Redesigning a minibinder against a bacterial P-II family nitrogen regulator

The target is a P-II family nitrogen regulator from Bacteria, and the binder is a 76-residue minibinder.

Target sequence: MFQINAVLNPSVIDDVVQGLHDEKIHGITITNVVGKGCFNKENKLIEKVLIVIVVADTIHKEKAMEAIRANAQDIEHGTGKMWVTPVLEVERIRTGEKDLDALSFTTKKEVLHSEKVEVFSSIDTPSS
Starting binder sequence: SRDDDERILAGAEEARRLARPGGERDRRRVEYFEELVREYLRRVDSGEDPEQARERALLAMRIILAVLERRVARLQ

Predicted structure:
Amino acid sequence: MFQINAVLNPSVIDDVVQGLHDEKIHGITITNVVGKGCFNKENKLIEKVLIVIVVADTIHKEKAMEAIRANAQDIEHGTGKMWVTPVLEVERIRTGEKDLDALSFTTKKEVLHSEKVEVFSSIDTPSS
Amino acid sequence: SRDDDERILAGAEEARRLARPGGERDRRRVEYFEELVREYLRRVDSGEDPEQARERALLAMRIILAVLERRVARLQ
Repeated sequence: MFQINAVLNPSVIDDVVQGLHDEKIHGITITNVVGKGCFNKENKLIEKVLIVIVVADTIHKEKAMEAIRANAQDIEHGTGKMWVTPVLEVERIRTGEKDLDALSFTTKKEVLHSEKVEVFSSIDTPSS
Repeated sequence: SRDDDERILAGAEEARRLARPGGERDRRRVEYFEELVREYLRRVDSGEDPEQARERALLAMRIILAVLERRVARLQ
């Protein structure tokens, strides 16, 4: 399990969130922060956005990181940073579900207005 | 696979086409993707585990084209 952290300019956040959503990366925490770059000689705090995402595996990590990279391209050099940390335990507070169970939402597809999917035993669908 | 290689190269042409009406940020998105394609091709030529570079290039291609398509629609 991995935690992805990205400090980005506010101007790219909408594109990044949309890109993560398109990759079905859910559970995105977003917070406004201020930062000072190590090469900032003006000693000036700059408004940034921190994105935090916890993902189950390497596949979701690569999708999330690529969605961030591609959507967070900016006009100015050195305007963002991303890092990954290991996550030892996850718990969904309401249910007590742990780790992978806490990170997965459904074993069935949600029914949309334009789509009807049977997710019960009457469908001969292979598990992945 | 060979089909994936053709898809990646076609994707780079499409990304350049879609980025033409955009600004500096869209140009940088194309440059970013083109760097991934060059790295993939370098690994194929050298025989250095090209599979991971291919998978990353395919993933980036999907995401970059989707971003550029949305931005072109906004310019309309």

Structures and outcomes alike were computed, not measured: each effect reported here rests on how a structure prediction model rated the interface.

Design 1. Y32F/I63W. With these two edits, the complex with the target was predicted to be far less stable, so the starting design remained the running best. On binder helix 2, Y32 had hydrogen-bonded to the target's E66 and packed against E66, R69, A70 and Q73. On helix 3, I63 had lain against the target's E23, E66 and A67. Neither new side chain could be placed reliably. Phenylalanine lacks the hydroxyl needed for the bond to E66, and tryptophan is much bulkier than isoleucine; either could have hurt, and the pair cannot be separated.

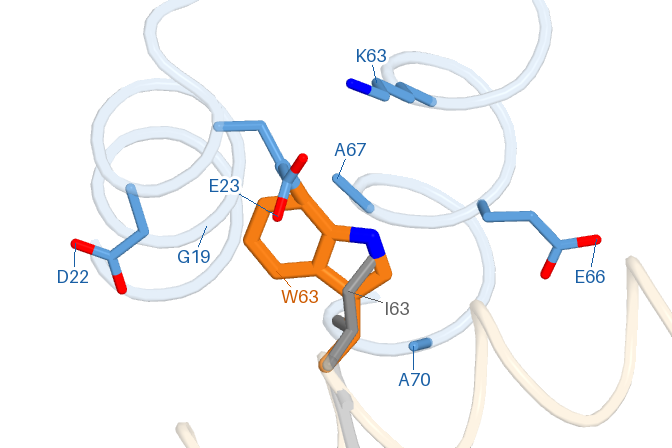
Close-up of I63W, with the old side chain in gray, the new one in orange and target residues G19, D22, E23, K63, E66, A67 and A70 in blue. The close-ups each come from a single predicted structure, whose polar contacts are dashed; only those that persist from model to model count as bonds in the text.

Design 2. L59W. This variant was predicted to be a weaker binder than the running best, and the edit was dropped. L59, on binder helix 3, had packed against the target's K63 and E66. The model gave no trustworthy position for the tryptophan, so its new contacts are unknown. Its larger ring system may simply have been too big for the space leucine had filled.

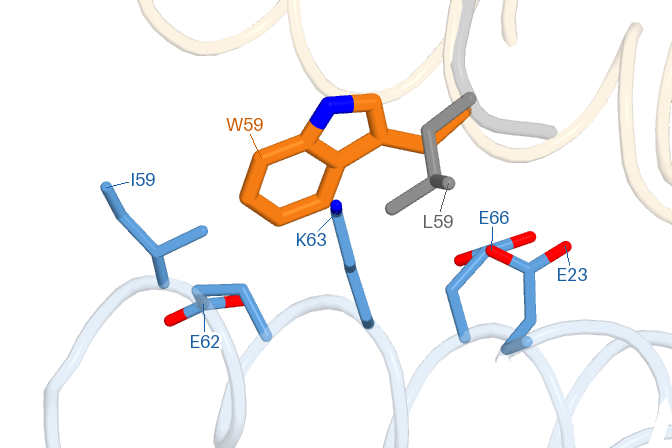
Close-up of L59W, with target residues E23, I59, E62, K63 and E66.

Design 3. E35R. Upon this edit, the complex with the target was predicted to form more readily, and R35 was carried forward. E35, on binder helix 2, had no lasting contact with the target; R35 made only a glancing one with the target's Q73. Elsewhere, L59 gained packing on E62, while R25 lost its hydrogen bond to S11 and R56 its salt bridge with E66. The contacts alone do not account for the gain. Removing a negative charge may have helped, since the target site is rich in acidic residues.

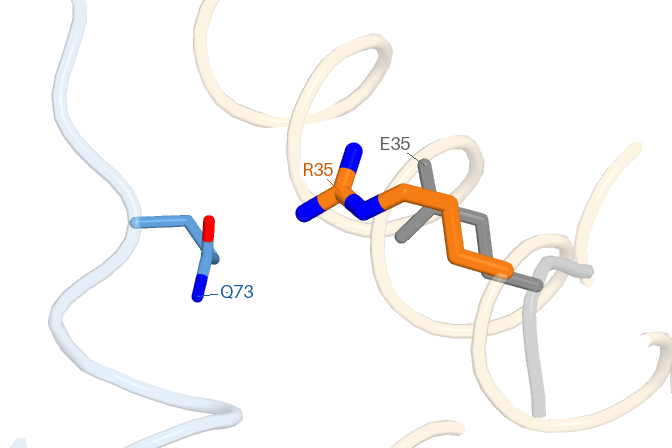
Close-up of E35R, with target residue Q73.

Design 4. R25K/L59F. Looking at this pair, the predicted binding verdict was unfavorable, and neither edit was kept. On binder helix 2, R25 had packed on the target's Q73 and paired with D74; K25 instead hydrogen-bonded to the backbone of S11 and formed a salt bridge with D15. On helix 3, F59 packed on the same E62, K63 and E66 as L59 had. R28, R29 and R35 also shifted their contacts around Q73 and N71. Lysine kept the positive charge but not the pairing with D74, which may have mattered; the larger F59 could equally be responsible.

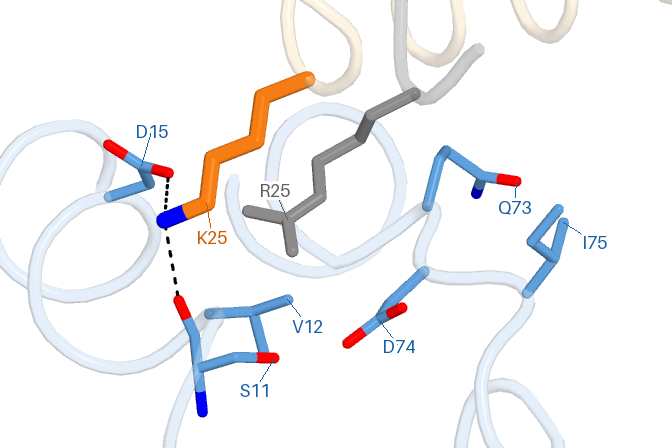
Close-up of R25K, with target residues S11, V12, D15, Q73, D74 and I75.

Design 5. R35Q/V67T. This design was predicted to bind more strongly than the running best, and both edits were carried forward. Q35, on binder helix 2, gave up the slight touch on the target's Q73. On helix 3, V67 had only grazed the target's A70 and N71, whereas T67 hydrogen-bonded to N71, something valine's side chain cannot do. R25 regained its bond to S11 and packed on V12, and R29 packed on D15, though R29 lost a bond to the backbone of A70 and L59 its packing on E62. The new bond at N71 is a plausible contributor, but the two edits were not tested apart.

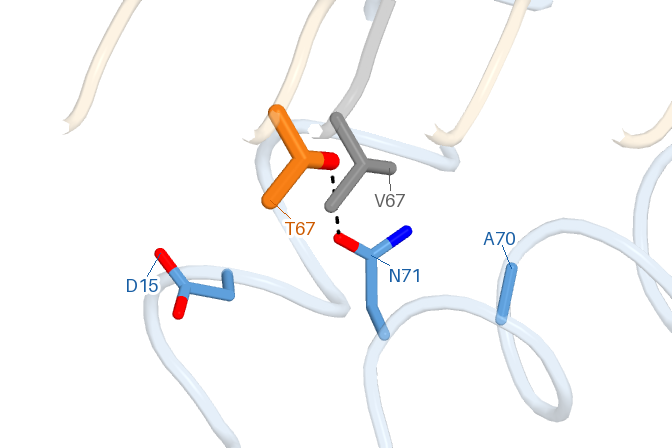
Close-up of V67T, with target residues D15, A70 and N71.

Design 6. A60L. The sequence containing this edit was predicted to bind the target more loosely, and A60 stayed. This residue faces the target's E66 from binder helix 3, and L60 packed there too. Around it, Y32 lost its packing on E66 and R56 its packing on R69, while T67 gained packing on N71. The longer leucine may have crowded its neighbors.

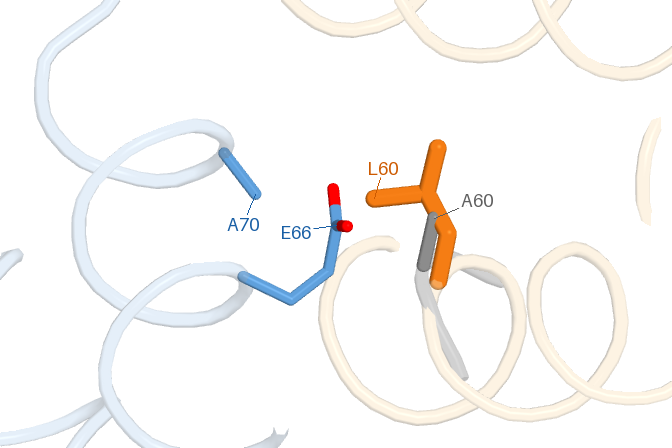
Close-up of A60L, with target residues E66 and A70.

Design 7. R70M. Were the binder to acquire this edit, its complex with the target was predicted to be far less stable, so R70 stayed. From binder helix 3, R70 packed on the target's Q18 and formed a salt bridge with D22. M70 only brushed those two residues. On helix 2, R25 gained a salt bridge with D15, but R29 lost its bond to the backbone of N71 and its packing on Q73. Methionine carries no charge and cannot replace the salt bridge with D22, a likely part of the cost.

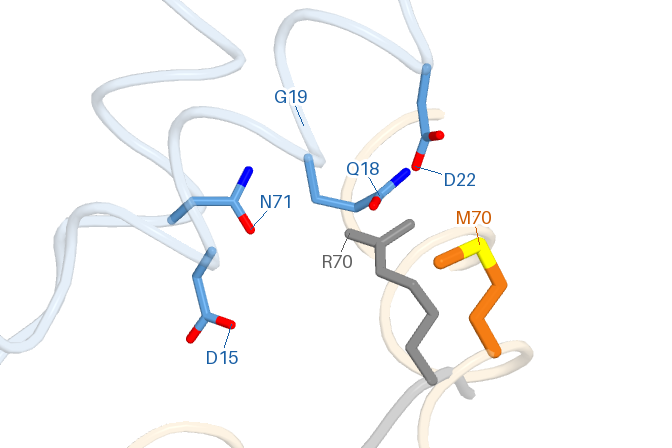
Close-up of R70M, with target residues D15, Q18, G19, D22 and N71.

Design 8. T67K. This variant was predicted to be a weaker binder than the running best, so T67 stayed. On binder helix 3, T67 hydrogen-bonded to the target's N71. K67 kept that bond and added another to Q18 and a salt bridge with D15. Meanwhile, R25 lost its packing on V12, and R29 lost its packing on D15 and its bond to the backbone of N71. The count of direct contacts does not explain the result. Perhaps another positive charge at D15, already paired with R29 and R74, added little.

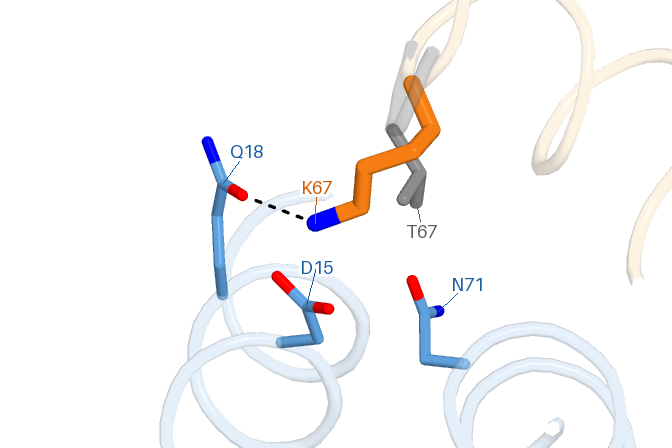
Close-up of T67K, with target residues D15, Q18 and N71.

Design 9. Y32R/R74Y. Upon this pair of edits, the complex was predicted to form far less readily, and neither was kept. On binder helix 2, R32 lost Y32's hydrogen bond to the target's E66 and sat close to R69, which is also positive. On helix 3, Y74 made no steady contact where R74 had paired with D15. R56 also lost its salt bridge with E66. Repulsion between R32 and R69 is a reasonable suspect, though the two edits came together.

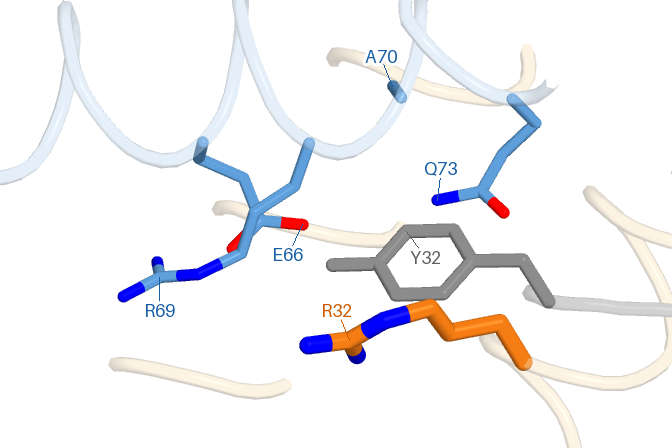
Close-up of Y32R, with target residues E66, R69, A70 and Q73.

Design 10. E24T. Looking at this edit, the predicted binding verdict was neutral, and the running best was left unchanged. E24, near the start of binder helix 2, packed on the target's I75, and T24 did the same. With that contact preserved, little change is unsurprising; the glutamate's charge was apparently not needed.

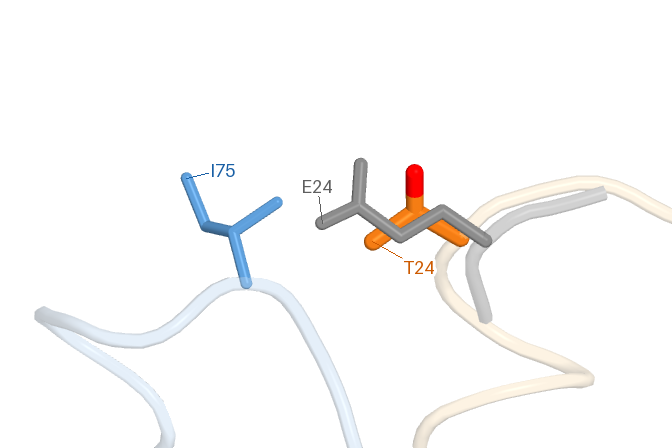
Close-up of E24T, with target residue I75.

Design 11. R25L. This design was predicted to bind more strongly than the running best, and L25 was carried forward. On binder helix 2, R25 had hydrogen-bonded to the target's S11, packed on V12 and paired with D74. L25 gave up the bond and the salt bridge but packed on V12, Q73 and D74. Nearby, R28 gained packing on Q73 and R29 on N71, while R28 lost its bond to the backbone of D74. Leucine's nonpolar side chain probably suits V12 better than a charged one.

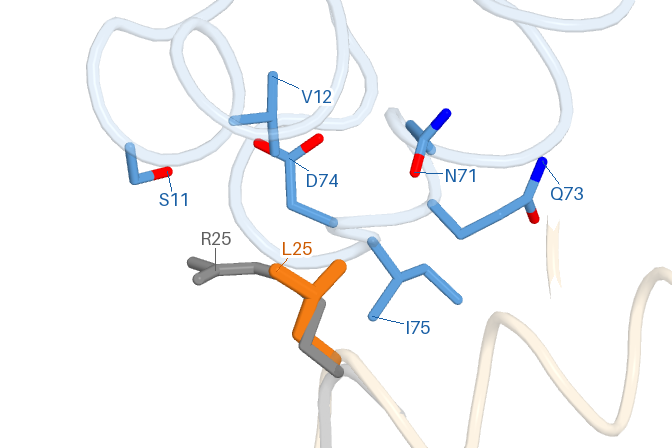
Close-up of R25L, with target residues S11, V12, N71, Q73, D74 and I75.

Design 12. S46A/R74A. The sequence containing these edits was predicted to bind the target with unchanged tightness, and neither was adopted. S46, at the end of binder helix 2, touched nothing on the target before or after. On helix 3, A74 lost the salt bridge R74 had made with the target's D15. R29 still paired with D15, which may be why the loss went unnoticed.

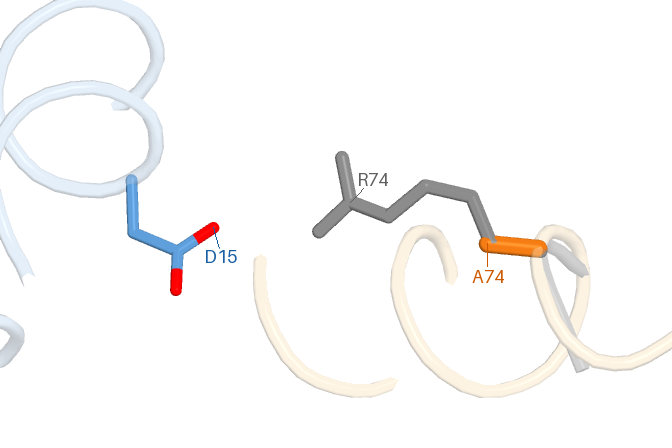
Close-up of R74A, with target residue D15.

Design 13. S46A/A60V. With these edits, the complex was predicted to be about as stable as before, and the running best stood. On binder helix 3, V60 packed on the target's E66 as A60 had. Y32 lost its packing on E66, while R56 moved its packing from R69 to E66. Position 46 again made no contact. Valine is smaller than leucine, so it may crowd this spot less.

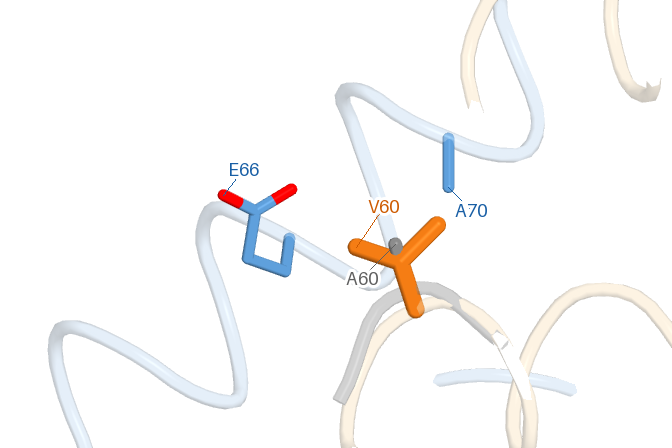
Close-up of A60V, with target residues E66 and A70.

Design 14. S46A. Alone, this variant was predicted to be no different from the running best in binding, and it was not adopted. Position 46 lies away from the target, so a small change there had no contact to disturb. This result suggests that R74A and A60V, each tested alongside it, also had little effect.

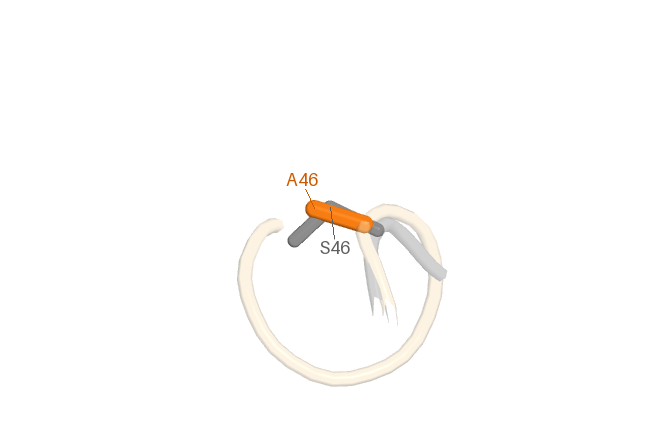
Close-up of S46A, with no target residue near enough to be drawn.

Design 15. L36I. Upon this edit, the complex was predicted to form far less readily, and L36 stayed. On binder helix 2, L36 had only a faint contact with the target's E66, and I36 had none. Farther off, L25 lost its packing on V12 and Q73, and R29 its packing on D15. So faint a contact cannot explain so large a drop. Leucine and isoleucine match in size and polarity but differ in shape, so the edit may have disturbed the binder itself.

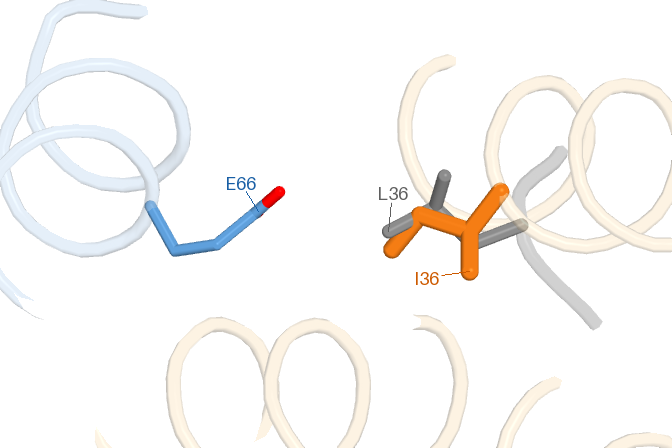
Close-up of L36I, with target residue E66.

Design 16. V30A/D45A. Looking at this pair, the predicted binding verdict was neutral, and neither edit was adopted. Both positions belong to binder helix 2, and neither touched the target before or after. The one recorded loss was R71's salt bridge with the target's D15, where R29 and R74 could still supply positive charge.

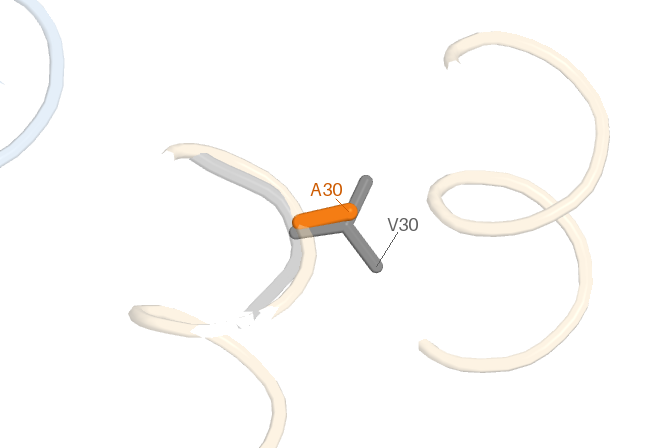
Close-up of V30A, with no target residue near enough to be drawn.

The overall best was the eleventh design, which differs from the start by R25L, E35Q and V67T and was predicted to bind far better.

Final binder sequence: SRDDDERILAGAEEARRLARPGGELDRRRVEYFEQLVREYLRRVDSGEDPEQARERALLAMRIILATLERRVARLQ

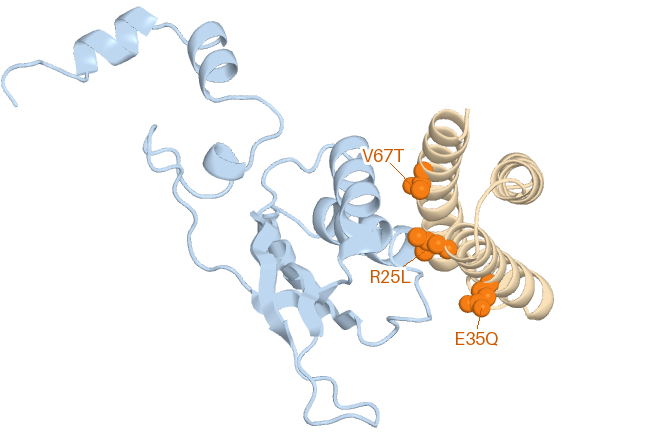
The whole final complex, with the target in pale blue, the binder in pale orange and the side chains that differ from the start as orange spheres.

What this target wants, as far as the predictions favor anything, is a two-helix face that mixes snug nonpolar contacts with well-placed positive charge. On helix 2, position 25 favors leucine against the target's V12 and Q73. Position 32 probably needs its tyrosine beside E66 and R69, though both replacements were tested with a second edit. Position 35 did better without a negative charge, and L36 should be left alone even though it hardly meets the target.

On helix 3, the predictions favor leucine at 59 over tryptophan, and probably over phenylalanine. Position 60 wants a small side chain: alanine or apparently valine, but not leucine. I63 is best kept, although its only replacement, tryptophan, came with Y32F. Threonine at 67 looks better than lysine, and R70 should keep its charge for D22. R74 appears dispensable.

The main things to avoid are oversized side chains against E66, a positive charge beside R69, and the assumption that more contacts mean a better design.